Reshaping a nanobody's interface with a DNA repair methyltransferase

The starting design is a nanobody that rests its framework face and binding loops against methylated-DNA–protein-cysteine methyltransferase. All structures here are models, and every effect on binding is predicted from them, not measured.

Target sequence: MPKDTFKNSNLSFSEHIYQLLLDVPKGKITTYSALAAAANSRAVRAVGSAMRKNPYPIIVPCHRVIKSNGQIGDYALGGKAIKAKLLQLEGIEVVDGQVQNLAAVLFDFSNR

Starting nanobody: QVQLVESGGGLVQAGGSLRLSCAASGFTSSISVTAWYRQAPGKQRELVAAIFSDGDTFYADFVKGRFTISRGNAKNTVYLQMNSLSVEDTAVYYCATRARVSIGRSGEYWGQGTQVTVSS

The two are predicted to dock like this:
């Protein structure tokens, strides 16, 4: 039973990324590069891998992580269509895989 | 003092039904989402269903309309109604919540799990 798995003091890179992602609320999004930067890392591809391997989708909100150009990208749980649906349920407008009004919905890790 | 308690698991014959409960206590702030996950022996943990504070729901594709997630009238209990169960549904079922800790921050909380065993 993985109670507080992502709060263990011996965190892997993925676990660190999941903890940062837990701060991104419903109705906001972040990017792979912003998450990497928040973890003091340049390993953007490793962030992508962590998103694909997320054992707790929804609670750890990997659907809120998109590309810097506003494209939503892939989603391990049912692909781009499901990711777009989850974002739309959260009030984020997505048209043809593109997040609308990107600047208005980006989460700022520095204001935590 | 914050606690999530799953209940309602057990042994059931294929084709049968179970209703799981996730009771939350000790929370002083609103719960934004509650989700059910499951893990079968030798398999990765997978999302089953989620319910948001505004009532929106999400179901994994394998549910195929067989399960329904809902919130009780008191709003401190979330249910997973599981119908048309098959042996592939045998697993430990976990509930989890995300609740506001402070302005702009959330915490996550997990139950201990309840065993569901579906016999043929």
């Amino acid at each position: 039973m993985p109670k507080d798995t992502f709060k263990n003091s011996n965190l892997s890179f993925s676990e660190h990324i999941y903890q940062l992602l837990l701060d991104v609320p419903k109705g906001k999004i972040t990017t792979y590069s912003a998450l990497a930067a928040a973890a003091n890392s340049r390993a953007v591809r490793a962030v992508g891998s962590a998103m694909r391997k997320n054992p707790y989708p929804i609670i750890v909100p990997c659907h809120r992580v998109i590309k810097s150009n506003g494209q939503i990208g892939d989603y391990a749980l049912g692909g781009k269509a499901i990711k777009a649906k989850l974002l739309q349920l959260e009030g984020i407008e997505v048209v043809d895989g593109q997040v609308q009004n990107l600047a208005a919905v980006l989460f700022d890790f520095s204001n935590r | 003092q914050v606690q999530l308690v799953e209940s309602g698991g057990g042994l059931v014959q294929a084709g049968g039904s179970l209703r799981l409960s996730c009771a939350a206590s000790g929370f002083t702030s609103s719960i934004s989402v509650t989700a059910w996950y499951r893990q079968a022996p030798g398999k990765q943990r997978e999302l089953v269903a989620a319910i948001f504070s505004d009532g929106d729901t999400f179901y994994a594709d394998f549910v195929k309309g067989r399960f329904t997630i809902s919130r009780g009238n008191a709003k401190n209990t979330v249910y997973l109604q599981m119908n048309s169960l098959s042996v592939e549904d045998t697993a430990v079922y976990y509930c989890a919540t995300r609740a506001r800790v402070s302005i702009g921050r959330s915490g996550e909380y997990w139950g201990q799990g309840t065993q569901v065993t579906v016999s043929s």

Numbering runs sequentially along each chain, without an antibody scheme. The binder's Val33, Ala35, Tyr37, Arg45, Leu47 and Trp110 gather around a largely hydrophobic target loop, Tyr56 to Ile59, with Tyr37 hydrogen bonding to the backbone of target Pro57. CDR2 meets target Lys26 and the helix bearing Ile82, Leu86 and Leu89, while CDR3 reaches target Leu22. Each candidate makes one swap in the template, the best design so far.

The first candidate has arginine in place of Gly107, a CDR3 residue with no lasting target contact. Predicted affinity is essentially unchanged, and the template stays. The arginine only grazes target Leu22, and the contacts gained and lost elsewhere may cancel.

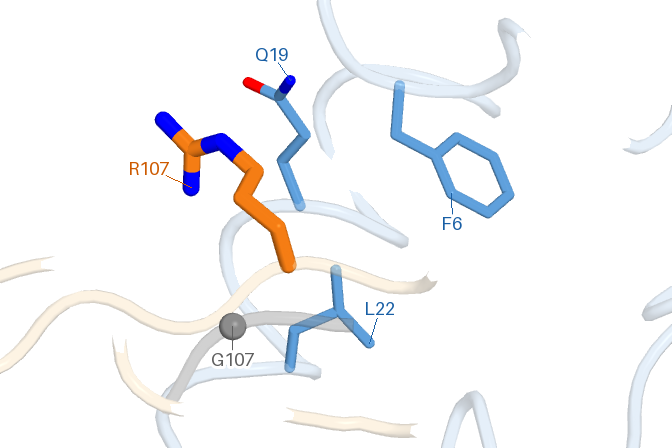
Arginine in place of Gly107 near target Phe6, Gln19 and Leu22, with the old residue gray, the new orange and the target's blue. These views use one predicted model apiece and draw its polar contacts as dashes; a bond that most other predictions lack is treated as absent in the text.

Next comes leucine in place of Ala50, which brushes target Ile58 from CDR2. This candidate falls far behind in the prediction. It has no reliable modeled pose, so the cause is uncertain, though there may be little room beyond alanine's methyl group.

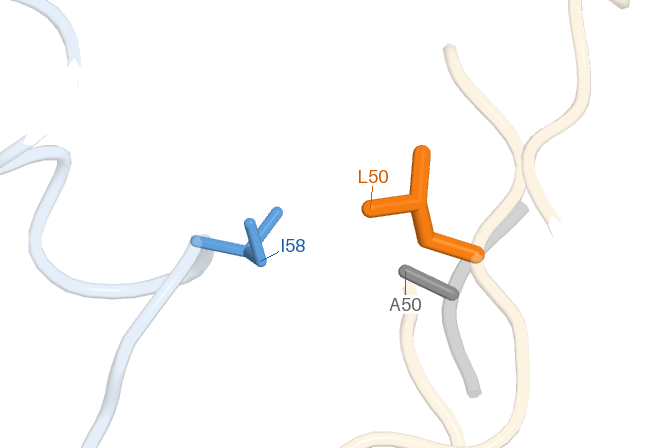
Leucine in place of Ala50, beside target Ile58.

Another CDR2 swap puts tyrosine in place of Phe52, whose ring lies against target Lys26. The candidate is predicted to bind more tightly and becomes the template. Tyrosine keeps that contact, adds packing and a hydrogen bond with target Glu90, and binder Phe58 now meets target Leu89. The likely benefit is a hydroxyl that finds a partner without sacrificing the ring's fit.

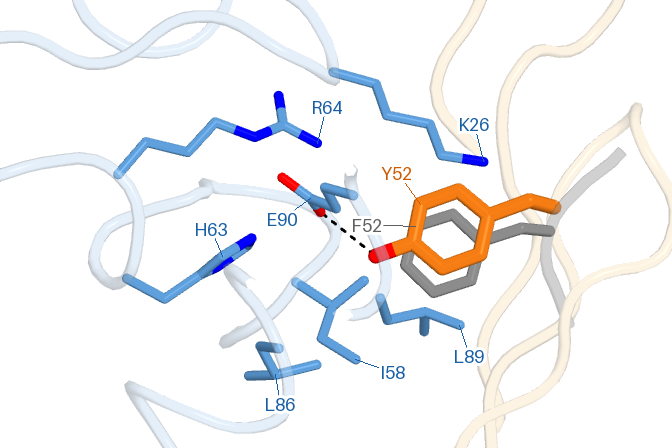
Tyrosine in place of Phe52, with target residues including Lys26 and Glu90.

With Tyr52 carried forward, tryptophan goes in place of Phe58, a CDR2 residue resting on Lys85, Leu86 and Leu89 of the target helix. Predicted affinity is lower. Tryptophan keeps the leucines but loses Lys85, suggesting that the larger ring fits this surface less well.

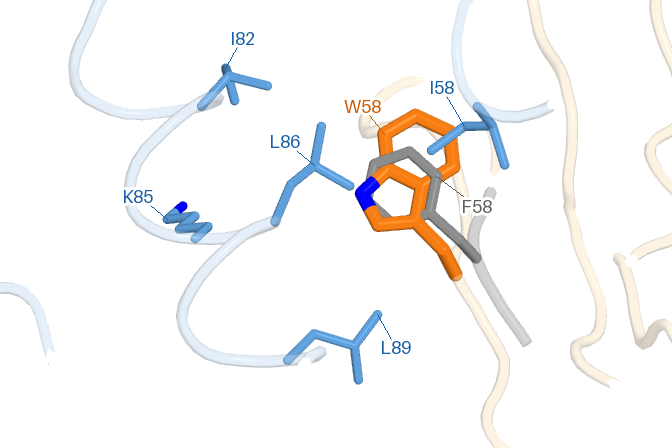
Tryptophan in place of Phe58, near target Lys85, Leu86 and Leu89.

In CDR3, phenylalanine stands in place of Arg98, which packs against target Leu22, hydrogen bonds to the target backbone at Leu22 and Val24, and lies near the like charge of target Arg64. The swap is predicted to impair binding. The pose moves, and the ring meets target Ile59 instead. Removing a possible repulsion apparently fails to repay the lost hold around Leu22.

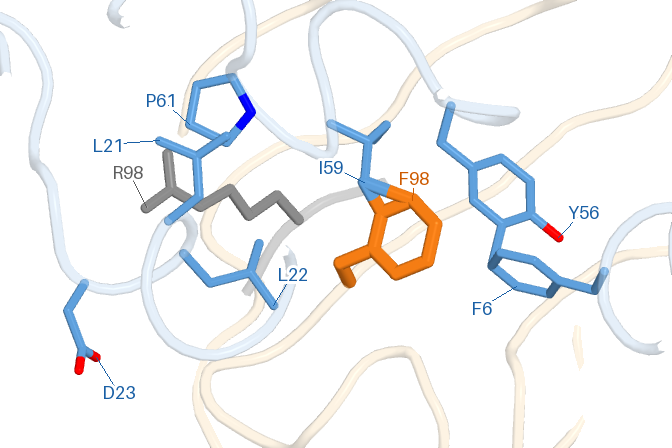
Phenylalanine in place of Arg98, near target Leu22, Ile59 and Pro61.

Tryptophan in place of Asp54 alters a CDR2 residue that forms a salt bridge with target Lys26. The candidate is predicted to bind far more weakly. No convincing pose emerges, and either the missing charge or the added bulk could be responsible.

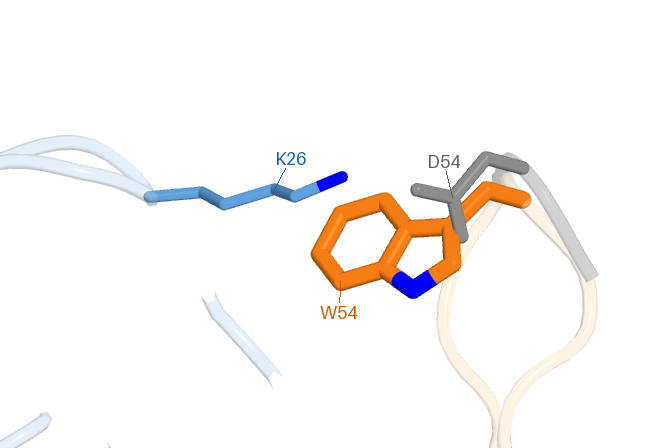
Tryptophan in place of Asp54, beside target Lys26.

Nearby, tyrosine goes in place of Asp56, which also pairs with target Lys26 and leans on target Leu89. This swap is expected to reduce affinity. Tyrosine retains Leu89 but cannot form the salt bridge, and binder Tyr52 loses its packing against target Glu90. Those losses seem to outweigh a new contact between binder Arg98 and target Ile59.

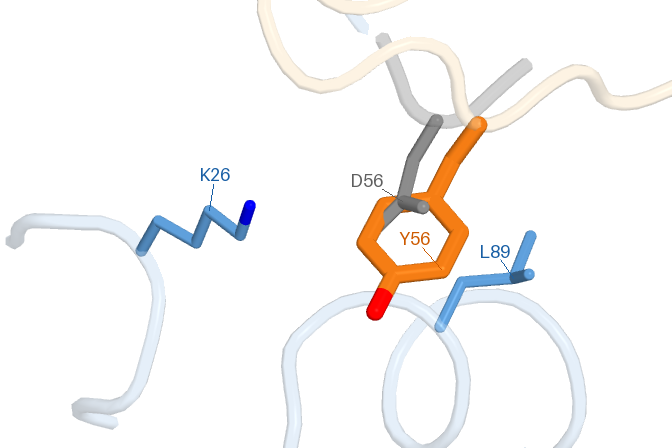
Tyrosine in place of Asp56, with target Lys26 and Leu89.

Methionine in place of Tyr52 revisits the ring that touches target Lys26 and hydrogen bonds to target Glu90. Predicted affinity is much lower, and the binder's placement becomes uncertain. A flexible chain offers neither the flat surface of phenylalanine and tyrosine nor the latter's hydroxyl, which plausibly explains the drop.

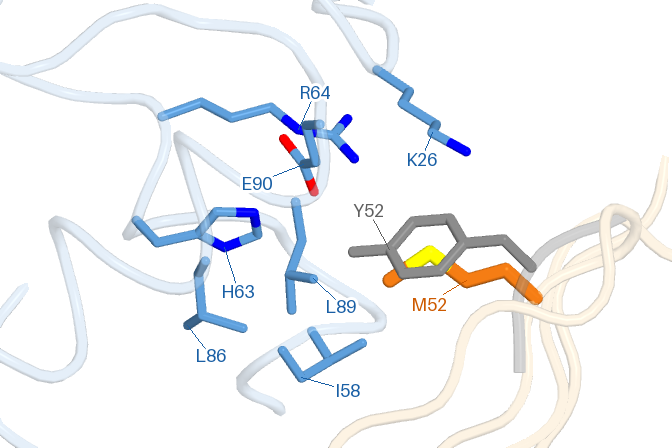
Methionine in place of Tyr52, with target residues including Lys26 and Glu90.

Leucine is then tried in place of Arg98, with its packing against target Leu22 and its hydrogen bonds to the nearby backbone. The candidate comes out about level in the prediction, so the template keeps arginine. In a shifted pose, leucine touches both target Leu22 and Ile59. Since phenylalanine loses Leu22, that packing may matter more than arginine's charge.

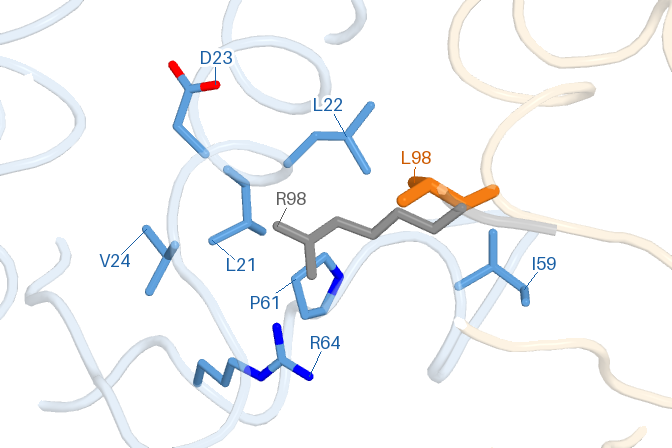
Leucine in place of Arg98, near target Leu22, Val24, Ile59 and Arg64.

The next candidate carries methionine in place of Ala96, a CDR3 residue seated against target Ile59. The swap is predicted to impair binding severely. There is no dependable pose to inspect, but a longer side chain probably crowds the target loop.

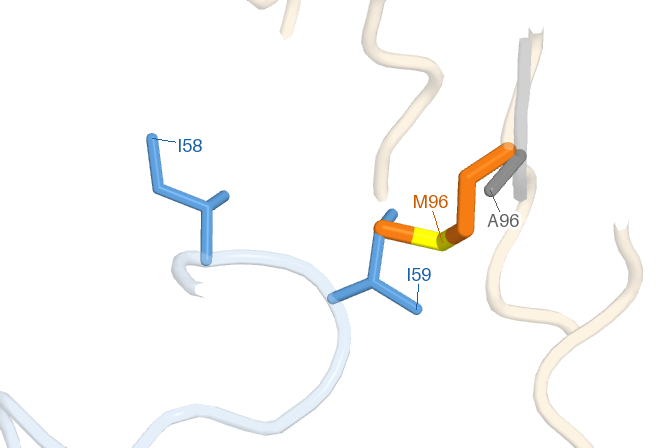
Methionine in place of Ala96, overlaid on the template's pose beside target Ile58 and Ile59.

Asparagine in place of Asp56 preserves the approximate shape of the residue touching target Lys26 and Leu89 while removing its charge. The candidate is predicted to bind more weakly. The Leu89 contact survives and binder Arg98 gains target Ile59, but the salt bridge disappears. Together with the tyrosine result, this points to the negative charge as the useful feature.

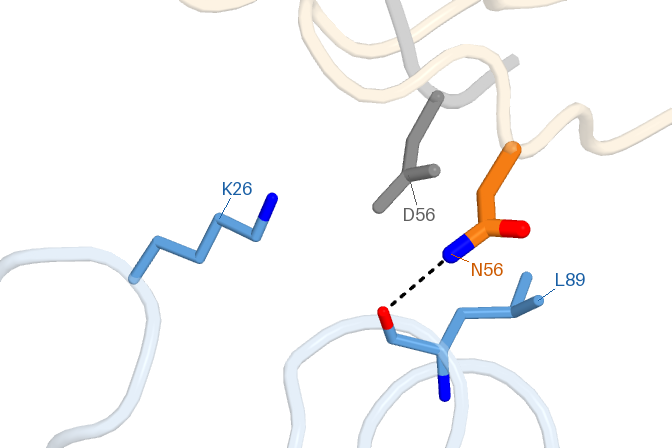
Asparagine in place of Asp56, with target Lys26 and Leu89.

Lysine in place of Ala96 brings a long, charged side chain to the contact with target Ile59. Predicted affinity is far lower, with no well-defined pose. Crowding is again plausible, perhaps compounded by the cost of burying a charge.

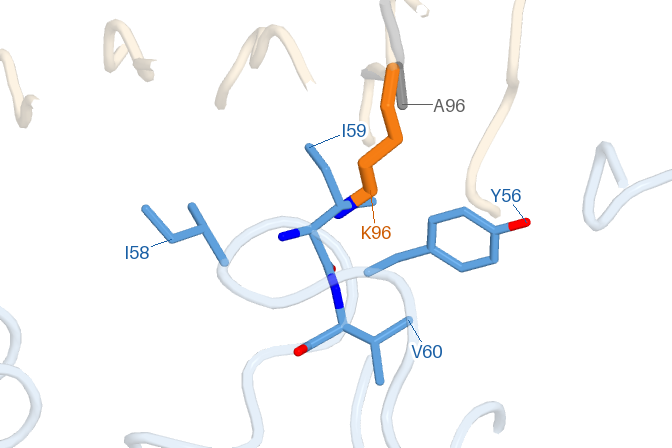
Lysine in place of Ala96, overlaid on the template's pose near target Tyr56, Ile58, Ile59 and Val60.

Phenylalanine goes in place of Asp54, a salt-bridge partner of target Lys26. This candidate comes out far behind in the prediction and cannot be placed reliably. The result echoes tryptophan, although aromatic swaps alone cannot separate the effects of charge and size.

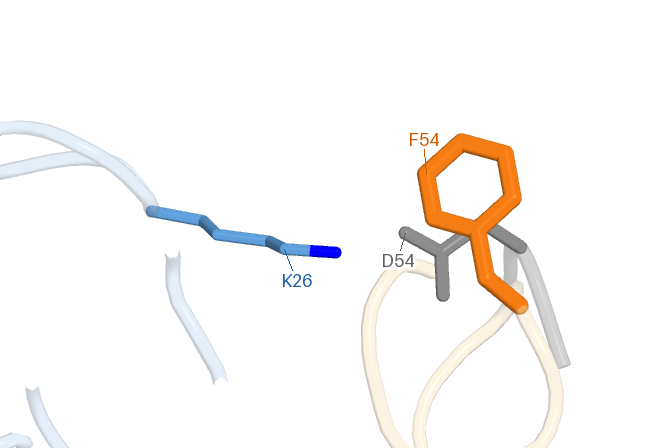
Phenylalanine in place of Asp54, beside target Lys26.

Further along CDR3, asparagine stands in place of Arg105, which forms a salt bridge with target Asp23 while lying near target Arg112. The swap is expected to reduce affinity. Asparagine finds no stable partner, although binder Arg98 picks up target Ile59. Arginine's attraction to the acidic residue seems worth more than any repulsion it incurs.

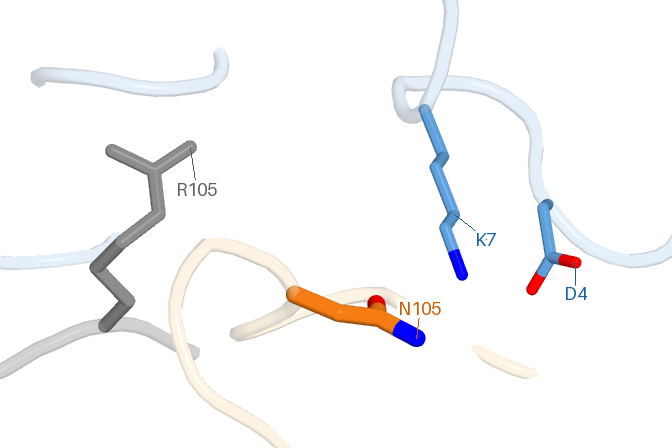
Asparagine in place of Arg105, with the old binder overlaid on the new pose near target Asp4 and Lys7.

Tryptophan in place of Gly107 enlarges a residue that, in this template, just brushes target Leu22. The candidate comes out behind in the prediction. The ring reaches target Phe6, Lys7 and Gln19, but binder Tyr37 loses its packing with target Pro57, as does binder Phe58 with target Leu89. The new contacts may come at the expense of the established fit, a cost that flexible arginine seems to escape.

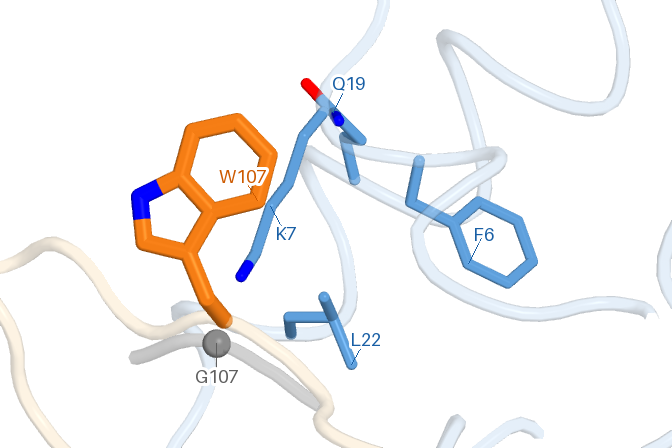
Tryptophan in place of Gly107, with target Phe6, Lys7, Gln19 and Leu22.

Tyrosine in place of Ala96 sets a ring where a methyl group meets target Ile59. It is predicted to bind much more weakly, again without a trustworthy pose. Hydrophobic, charged and aromatic replacements all fare alike, making size the likeliest common cause.

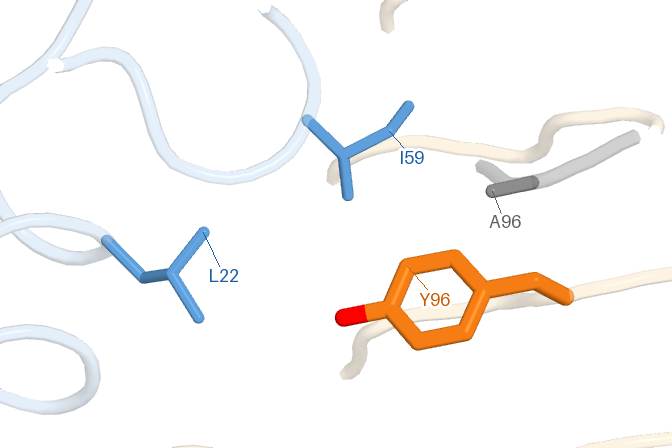
Tyrosine in place of Ala96, near target Leu22 and Ile59.

Another candidate has methionine in place of Glu108, a CDR3 residue in only glancing contact with target Leu22, Ile59 and Val60. Predicted affinity is far higher, and this becomes the template. Methionine nestles among target Thr5, Phe6, Leu22, Tyr56 and Ile59, while its backbone hydrogen bonds with Thr5. Binder Arg98 gains packing with target Ile59 and a hydrogen bond to the backbone of target Ile58, and binder Tyr109 meets target Lys3, though binder Phe58 lets go of target Leu89. A flexible nonpolar chain probably suits this mostly hydrophobic patch better than a carboxylate, which is costly to strip of water.

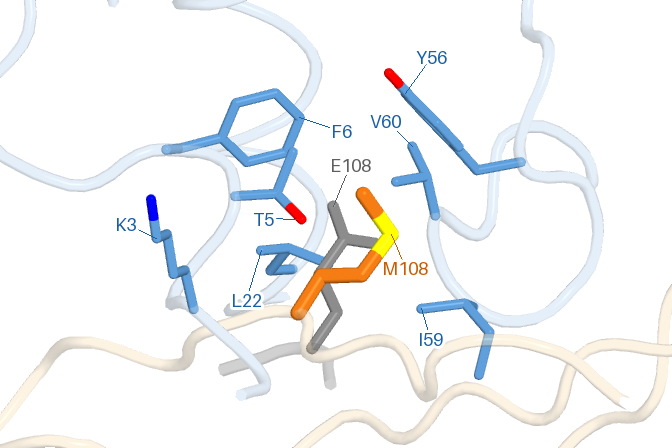
Methionine in place of Glu108, among target Thr5, Phe6, Leu22, Tyr56 and Ile59.

On the template bearing Tyr52 and Met108, threonine goes in place of Gly104, a CDR3 residue that skims target Asp23 and Arg112. Predicted affinity hardly moves, and glycine stays. Threonine touches the same residues just as lightly, apparently adding little, while binder Arg98 loses its packing with target Ile59.

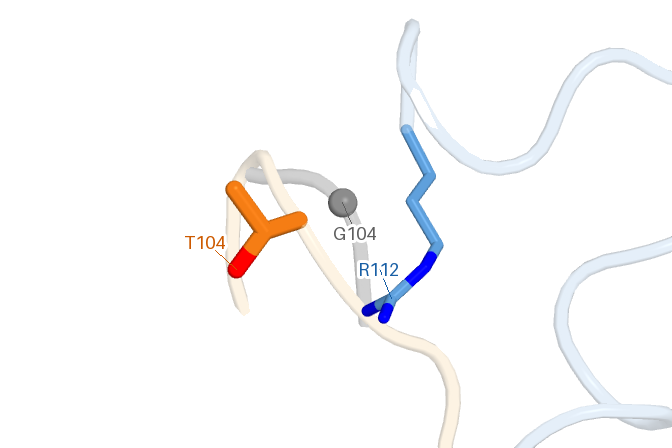
Threonine in place of Gly104, beside target Arg112.

Serine in place of Gly104 offers a smaller hydroxyl-bearing side chain near target Asp23 and Arg112. The prediction is again about even, leaving the template unchanged. The contacts remain faint and the same Arg98 packing is lost, suggesting a peripheral position that tolerates small polar residues.

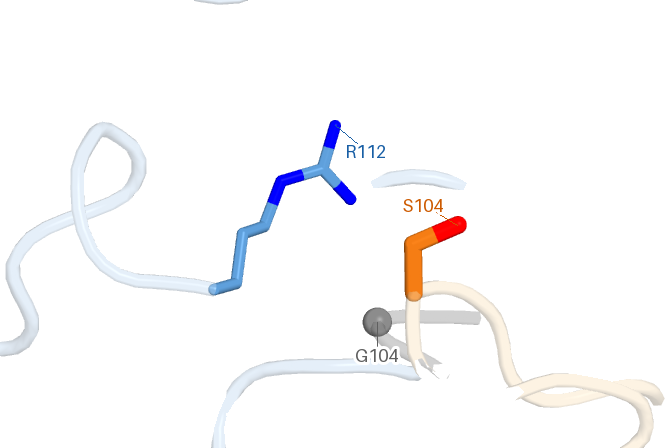
Serine in place of Gly104, beside target Arg112.

The best design overall carries tyrosine in place of Phe52 and methionine in place of Glu108. It is predicted to bind far more tightly than the starting nanobody, and its interface is modeled with confidence.

Final nanobody: QVQLVESGGGLVQAGGSLRLSCAASGFTSSISVTAWYRQAPGKQRELVAAIYSDGDTFYADFVKGRFTISRGNAKNTVYLQMNSLSVEDTAVYYCATRARVSIGRSGMYWGQGTQVTVSS

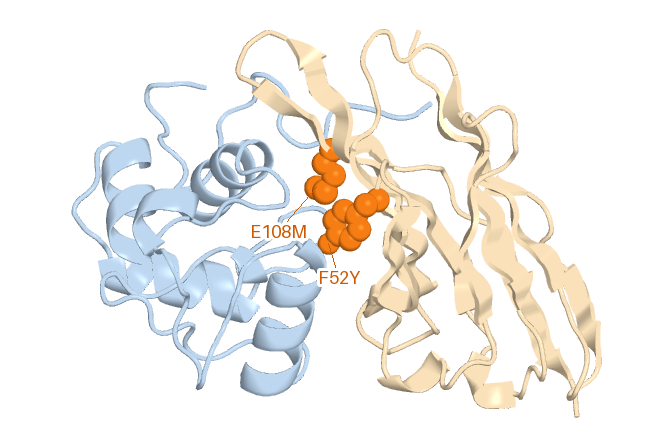
The final complex, with the target pale blue, the binder pale orange and the side chains of binder Tyr52 and Met108 as orange spheres.

For this target, the predictions favor a close hydrophobic fit around its Tyr56 to Ile59 loop, supplied by binder Val33, Ala35, Tyr37, Leu47 and Trp110 and extended toward target Phe6 and Leu22 by a flexible nonpolar residue at 108. Around target Lys26, they favor aspartates at binder positions 54 and 56, with a tyrosine at 52 that also reaches target Glu90. Phenylalanine at binder position 58 suits the target helix, and either arginine or leucine at 98 can cover target Leu22. Arginine is favored at 105, where it pairs with an acidic target residue, Asp23 in an earlier template and Asp4 in the final model.

The predictions argue against enlarging binder Ala50 or Ala96, giving up the ring at 52, removing the salt bridges, or introducing phenylalanine at 98 or tryptophan at 58 or 107. They favor keeping snug positions small and charges paired, and adding nonpolar surface where the target has room to receive it.